User: Which surface of the target, the ribonuclease P protein component from Alphaproteobacteria, does this minibinder cover?

Target: MSPRLVHLKNRGEFLKVAAARRKFVTPSLILQARPHEQGEKGEAAPIRVGFTVSRKVGNAVVRNRVRRRLRAAADEILPEFAGANSDFVVIGRRAALDEDFTTLAGHLKSALAKYDKNISGQTDKRRPGKKPARKPGQKIHK

Starting binder: SPELDAFYDAMTEEEEREFYAFLGLDPSLADEYDLEALVDLENPEDRAELRAFREKLRARAAQ

In silico complex, binder last:
């Protein structure tokens, strides 16, 4: 029995996630993520998820099939990341149409694991790629 | 939505990237976005944004 996922409902919610500019690319999908802000409240679940598929992937039948496959993968994988306190959008790519389902779910899990690592203590803003001479000499212990 | 399809079909690939940048989004993902998730033509603000972008393109082309 899987917990019910809360879905993003409107344009504004999808836009906020896209505008956060956090993306994790895989062969079959792209994960967009927006960590919730401090004080952000309401009936908000710890995670909310939306699914989108570009019209460049195919016609409506093709896009709906991809969307359903992404939702099934999310139902299986997202409960493992319930503590993320984030909104997600899963973008389906062409490969998601016929990708083996276990592989598709693995791509989602991999993207979420990378995101979870980023927000749990070592974010990209602590490792600036624009400071080339900066040496990461700090040891994380205890 | 036939109207949203017509708006999208009228743009070149470069104009598509510019459109998503106009919305404050990452233009490198222009081929991946779902326009119908990002624009609601029943929302007057969204209609105004589309018109503003079309006017921006038209003004530039007239130079």
């Amino acid at each position: 029995m899987s917990p019910r996922l809360v879905h993003l409902k409107n344009r504004g919610e999808f836009l906020k996630v896209a505008a956060a500019r956090r993306k994790f690319v895989t062969p079959s999908l792209i994960l967009q993520a927006r960590p919730h802000e401090q004080g952000e409240k309401g009936e908000a679940a710890p995670i909310r998820v939306g699914f989108t598929v570009s019209r460049k992937v195919g016609n409506a039948v093709v896009r709906n099939r991809v969307r359903r496959r992404l939702r099934a993968a999310a139902d299986e994988i997202l409960p493992e990341f319930a503590g993320a306190n984030s909104d997600f959008v899963v973008i389906g790519r062409r490969a998601a149409l016929d990708e083996d389902f276990t592989t598709l779910a693995g791509h989602l899990k991999s993207a979420l694991a990378k995101y979870d690592k980023n927000i749990s203590g070592q974010t990209d803003k602590r490792r600036p790629g624009k400071k080339p001479a900066r040496k990461p000499g700090q040891k994380i212990h205890k | 939505s036939p109207e949203l399809d017509a708006f999208y079909d009228a743009m070149t690939e470069e104009e598509e990237r510019e459109f998503y940048a106009f919305l404050g989004l990452d233009p490198s993902l222009a081929d991946e976005y779902d326009l119908e998730a990002l624009v609601d033509l029943e929302n007057p603000e969204d209609r105004a944004e589309l018109r503003a972008f079309r006017e921006k393109l038209r003004a530039r082309a007239a130079q």

Model: It covers a hydrophobic helix face at the target's Phe14, Leu15 and Ala18, a strand around Thr52, and the basic Arg11, Lys23, Arg55, Lys56 and Arg93. All structures and binding outcomes here are computed, so experiments could disagree. Mutated residues are the binder's, and the partners they touch are the target's.

User: The first trial is Tyr20Phe with Leu38Phe. Tyr20 has no steady partner, while Leu38 rests against Phe14 and Leu15. What happens?

Model: The variant is predicted to bind far worse. It has no reliable placement on the target, so contacts cannot explain why.

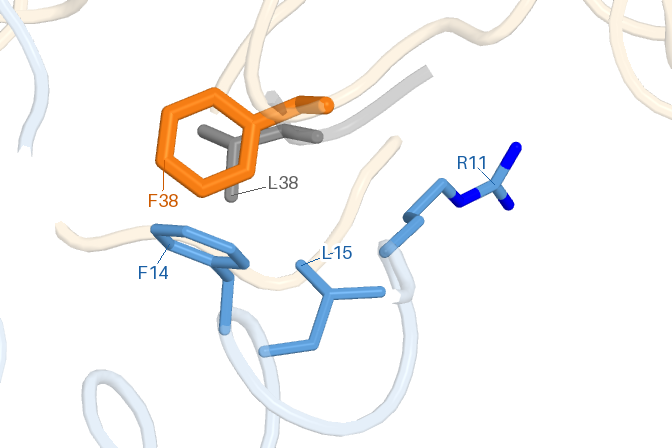
Leu38Phe near Arg11, Phe14 and Leu15, with the old side chain gray, the new orange and target residues blue. Throughout, dashed lines are the polar contacts of just the one model drawn; the text counts only contacts that most of the models share.

User: What about Leu38Phe with Glu16Tyr, where Glu16 forms a salt bridge with Lys56?

Model: This too is a much poorer predicted binder than the start. Its position is uncertain, though losing a charge pair may contribute.

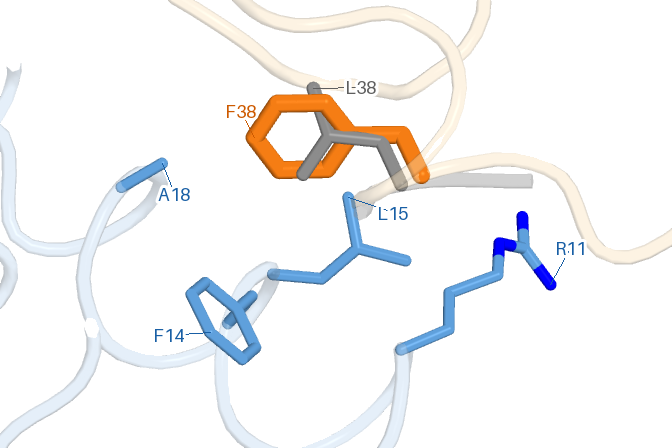
Leu38Phe near Arg11, Phe14, Leu15 and Ala18.

User: And Leu38Phe with Glu36Gln, at a loop position without a steady contact?

Model: That is predicted to bind better and becomes the working design. Gln36 makes a backbone hydrogen bond to Arg11, and Phe38 reaches Ala18 as well as Phe14 and Leu15. The larger ring may cover this patch more fully, but the earlier trials suggest its effect depends on the accompanying mutation.

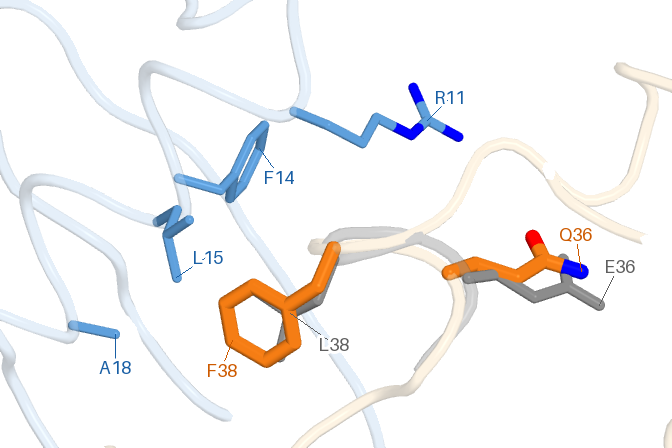
Leu38Phe and Glu36Gln near Arg11, Phe14, Leu15 and Ala18.

User: Next come Glu16Met, Ala37Glu and Phe38Tyr. Glu16 now pairs with Arg55, Ala37 touches Phe14, and Phe38 covers the hydrophobic patch.

Model: Together they are predicted to bind far worse. No dependable structure emerges, but a carboxylate and a hydroxyl may suit that nonpolar surface poorly.

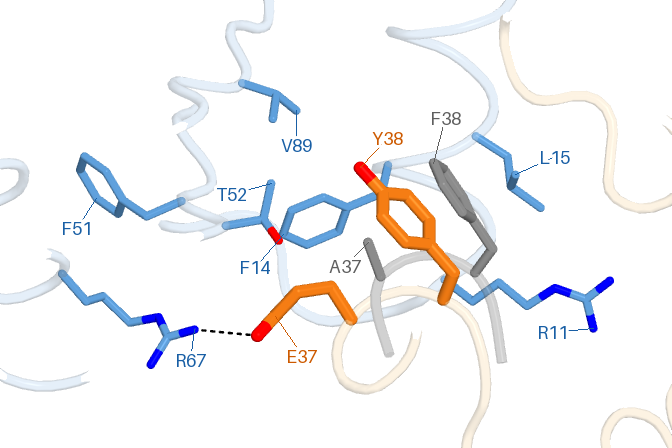
Phe38Tyr and Ala37Glu near Arg11, Phe14, Leu15 and Thr52.

User: How about Glu32Leu and Asp34Gln? Glu32 touches Ile30 and pairs with Arg93; Asp34 lies against Thr52 and Val53.

Model: The result is a far poorer predicted binder. Its placement is unresolved; removing two acids facing a basic target is a plausible cause.

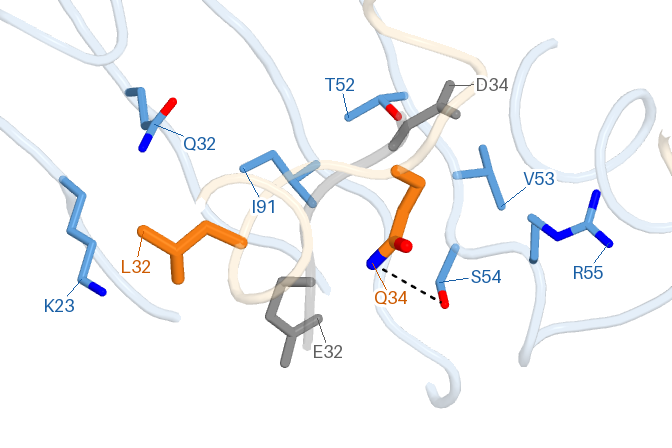
Asp34Gln and Glu32Leu near Lys23, Thr52, Val53 and Ser54.

User: Take Met11Asp, Glu13Asp and Ala37Met. Met11's backbone bonds to Arg55, Glu13 contacts Lys56, and Ala37 meets Phe14.

Model: This combination is predicted to bind much worse. It cannot be placed reliably, though methionine might crowd the space that alanine fits.

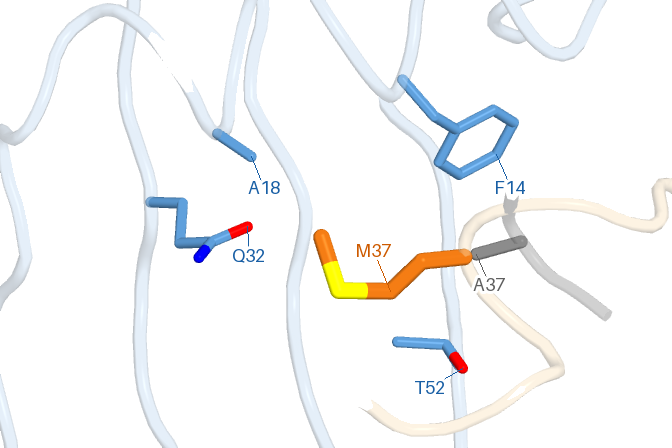
Ala37Met near the target's Phe14, Ala18, Gln32 and Thr52.

User: Suppose Glu13Asp, beside Lys56, comes with Leu25Ala and Asp34Gly. Leu25 touches Ala18 and bonds through its backbone to Arg21; Asp34 meets the strand.

Model: That makes a much poorer predicted binder. The binder shifts, and although Asp13 pairs with Lys56, Ala25 only grazes Leu15 and Gly34 has no steady partner. Trimming those side chains probably removes useful packing.

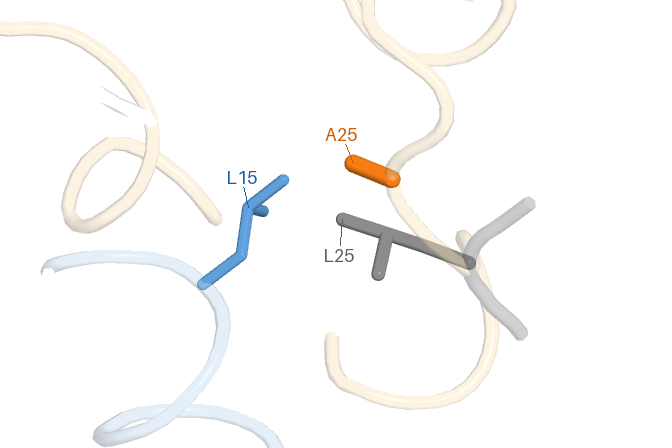
Leu25Ala near Leu15, with the old binder laid onto the new pose.

User: What of Glu13Gln and Phe38Leu, at the contacts with Lys56 and the hydrophobic patch?

Model: The pair is predicted to bind far worse. The geometry is uncertain, so lost charge and reduced hydrophobic coverage are only candidate explanations.

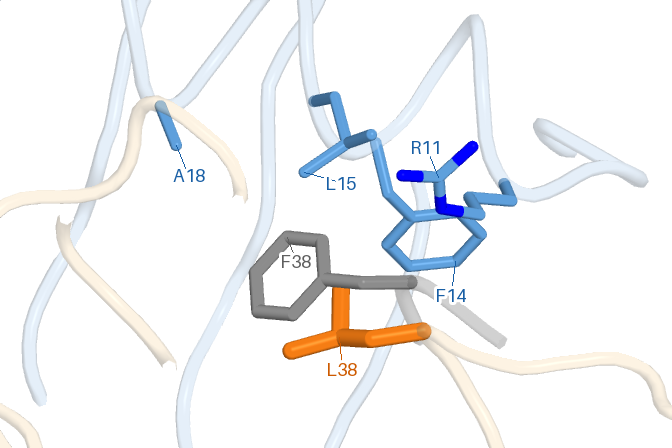
Phe38Leu near Arg11, Phe14, Leu15 and Ala18.

User: Now Leu25Tyr, Asp34Asn and Ala37Arg, where the old residues meet Ala18 and Arg21, the strand, and Phe14, respectively.

Model: A far poorer predicted binder results, with no trustworthy arrangement. Dropping an acid and adding arginine may be unfavorable against so basic a surface.

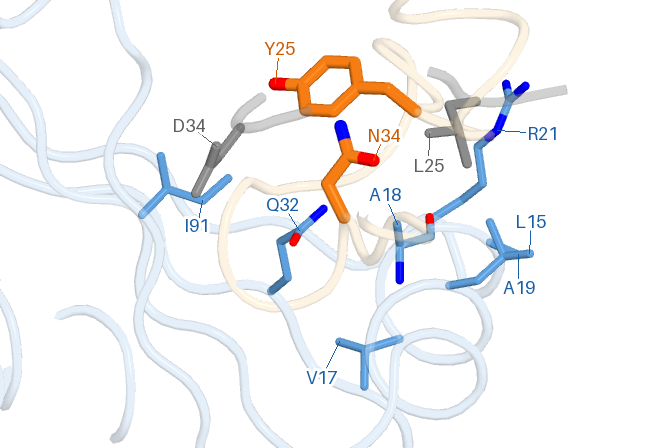
Leu25Tyr and Asp34Asn near Leu15, Ala18 and Arg21, with the variant laid onto the earlier design's pose.

User: Consider Arg17Lys, Ser28Pro and Glu32Asp. Arg17 sits near the like-charged Lys56, Ser28 hydrogen-bonds to Lys23, and Glu32 meets Ile30 and Arg93.

Model: These are predicted to bind much worse, and the complex is unresolved. Proline removes serine's hydroxyl and could distort the binder's third helix.

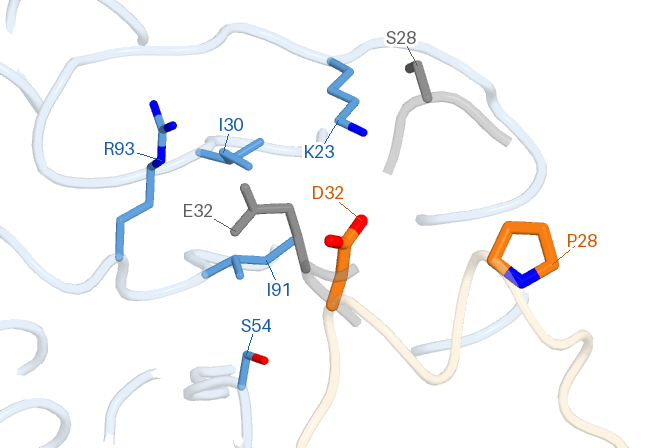
Glu32Asp and Ser28Pro near Lys23, Ile30 and Arg93.

User: And Glu16Ile, Asp34Pro and Phe38Leu, at the contacts with Arg55, the strand and the hydrophobic patch?

Model: The variant is a much poorer predicted binder. It finds no convincing position, perhaps because three separate contact points change at once.

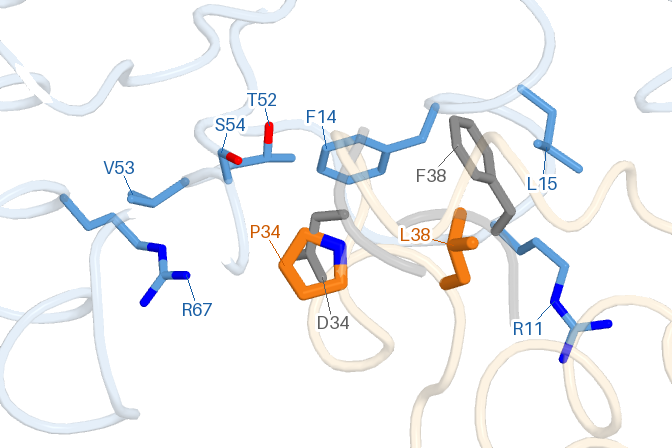
Phe38Leu and Asp34Pro near Phe14, Leu15, Thr52 and Val53.

User: What about Glu13Asp, Glu32Asp and Asp40Asn? Glu13 touches Lys56, Glu32 meets Ile30 and Arg93, and Asp40 brushes Arg11.

Model: This set is predicted to bind better and becomes the working design. The binder shifts: Asp13 pairs with Arg55, Asp32 pairs with Lys23 and touches Ile91, and Asn40 bonds to Lys9's backbone. The binder's first helix also gains contacts with the target's Ala60, Arg63 and Asn64. That new seating may explain the gain, since both shortened acids also appeared in poorer variants.

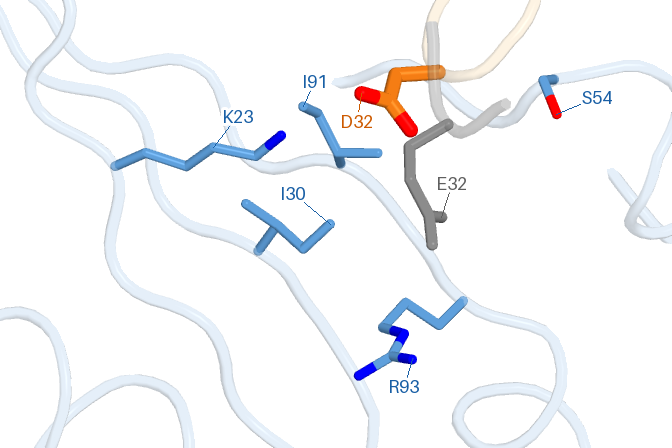
Glu32Asp near Lys23, Ile30, Ile91 and Arg93.

User: Then Glu16Val and Lys56Ile. Glu16 lies against Arg55 and forms a salt bridge with it; the binder's own Lys56 has no steady partner.

Model: The variant is predicted to bind about as well, so the working design stays. Val16 still touches Arg55, and Ile56 makes no lasting contact. The salt bridge seems dispensable here, perhaps because Asp13 also pairs with Arg55.

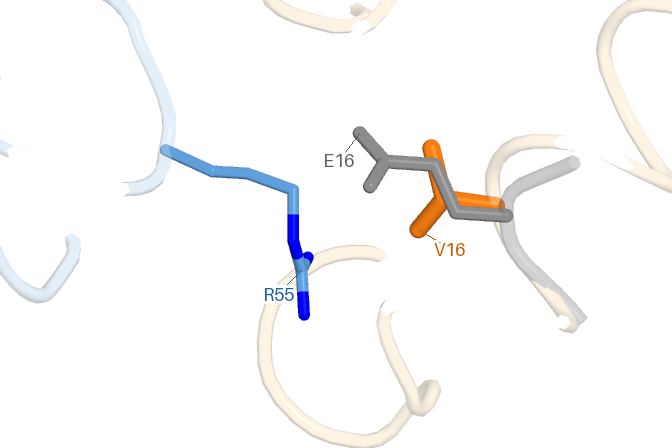
Glu16Val beside Arg55.

User: How do Asp9Phe and Thr12Gln fare? Asp9 touches Asn59, bonds to Ala60's backbone and pairs with Arg63; Thr12 grazes Arg55.

Model: They are predicted to bind far worse. The binder moves, Phe9 has no steady partner, and Gln12 still only brushes Arg55. The binder's Asp5 also loses Ala60 and Asn64, suggesting that Asp9 helps anchor the first helix.

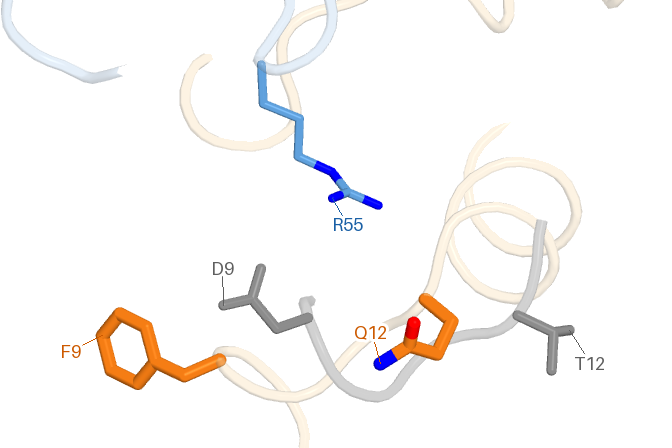
Asp9Phe and Thr12Gln near Arg55, with the old binder laid onto the new pose.

User: Next are Glu16Asp, Ala30Ile and Asn43Met. Glu16 pairs with Arg55, while Ala30 and Asn43 lightly touch Ser54 and Asn10, respectively.

Model: This is a far poorer predicted binder. Without a reliable complex the cause is unclear, though isoleucine might be too bulky beside Ser54.

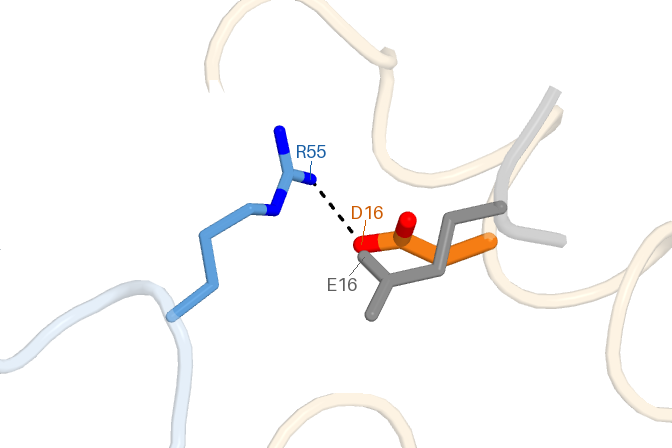
Glu16Asp beside Arg55.

User: And Asp9Gln, Asp34Asn and Glu49Leu? Asp9 holds Asn59, Ala60 and Arg63, Asp34 now bonds to Thr52 and pairs with Arg67, and Glu49 pairs with Arg11.

Model: The trio is predicted to bind much worse. Asn34 still hydrogen-bonds to the strand, but Gln9 merely grazes Arg55 and Leu49 merely grazes Arg11. Each mutation removes a salt bridge to an arginine, the likely shared cost.

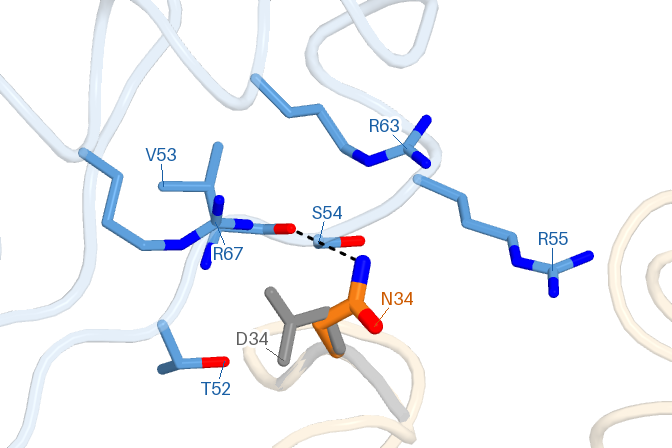
Asp34Asn near Thr52, Val53, Arg63 and Arg67.

User: What if Asp9Gln, at that same site, joins Thr12Leu and Leu29Ile? Thr12 brushes Arg55, and Leu29 brushes Leu15 and Ala18.

Model: That gives a much poorer predicted binder. Gln9 and Leu12 lack steady partners, and Ile29 only skims Leu15. The binder's Asp5 again loses Ala60 and Asn64, as with every Asp9 replacement, which points to a loosened first helix.

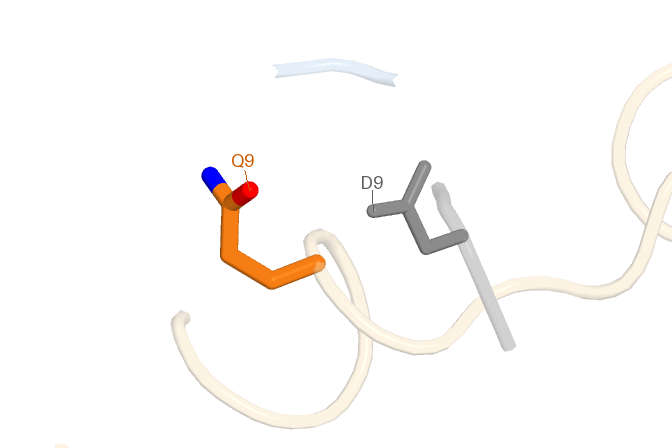
Asp9Gln, with the old binder laid onto the new pose and no target residue close enough to draw.

User: How about Glu16Val, Gln36Met and Leu50Tyr? Glu16 pairs with Arg55, Gln36 grazes Arg67, and Leu50 has no steady partner.

Model: This variant is predicted to bind better and becomes the working design. Val16 stays against Arg55, Met36 only brushes Arg67, and Tyr50 makes no lasting contact. The binder's Tyr33 gains Ala18, but other contacts disappear, including those with Lys23 and Lys9, so contacts do not clearly explain the improvement.

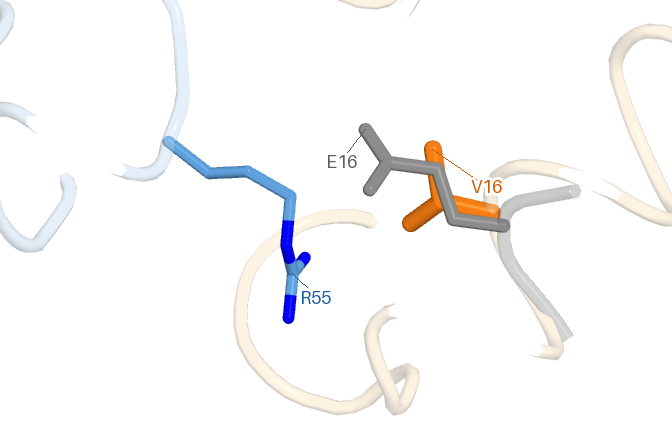
Glu16Val beside Arg55.

User: Which design is best overall?

Model: That last one, a far better predicted binder than the start, with a confidently modelled interface. It carries Glu13Asp, Glu16Val, Glu32Asp, Gln36Met (originally Glu36), Leu38Phe, Asp40Asn and Leu50Tyr.

Final binder: SPELDAFYDAMTDEEVREFYAFLGLDPSLADDYDLMAFVNLENPEDRAEYRAFREKLRARAAQ

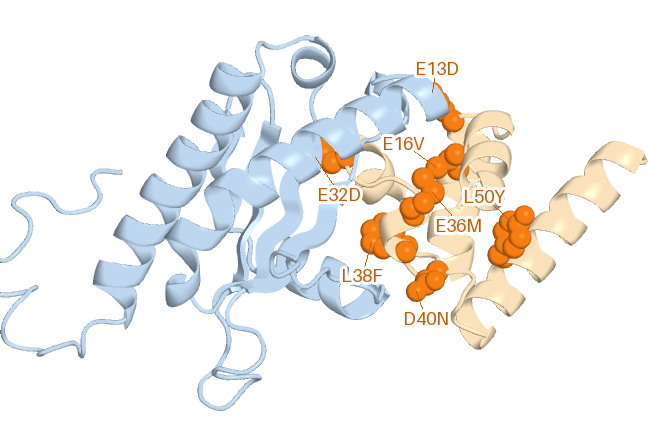
The final complex, with the target pale blue, the binder pale orange and side chains that differ from the start as orange spheres.

User: So what does this target want from a binder?

Model: The predictions favor acids facing its arginines: the binder's Asp5 and Asp9 at Arg63, Asp13 at Arg55, Asp34 at Arg67, and Asp46 and Glu49 at Arg11. Asp9 and Asp34 also hydrogen-bond to the target's backbone, which suits short polar side chains.

They also favor nonpolar coverage of the target's Phe14, Leu15 and Ala18, supplied by the binder's Leu25, small Ala37, and aromatic Tyr33 and Phe38. The binder's Tyr8 lies against Arg55 and Arg63, and valine can serve at position 16.

The models suggest avoiding replacements of Asp9 or Asp34, bulky or charged residues at 37, and changes away from Leu25 or Phe38. Every trial combines mutations, however, so each preference remains an inference.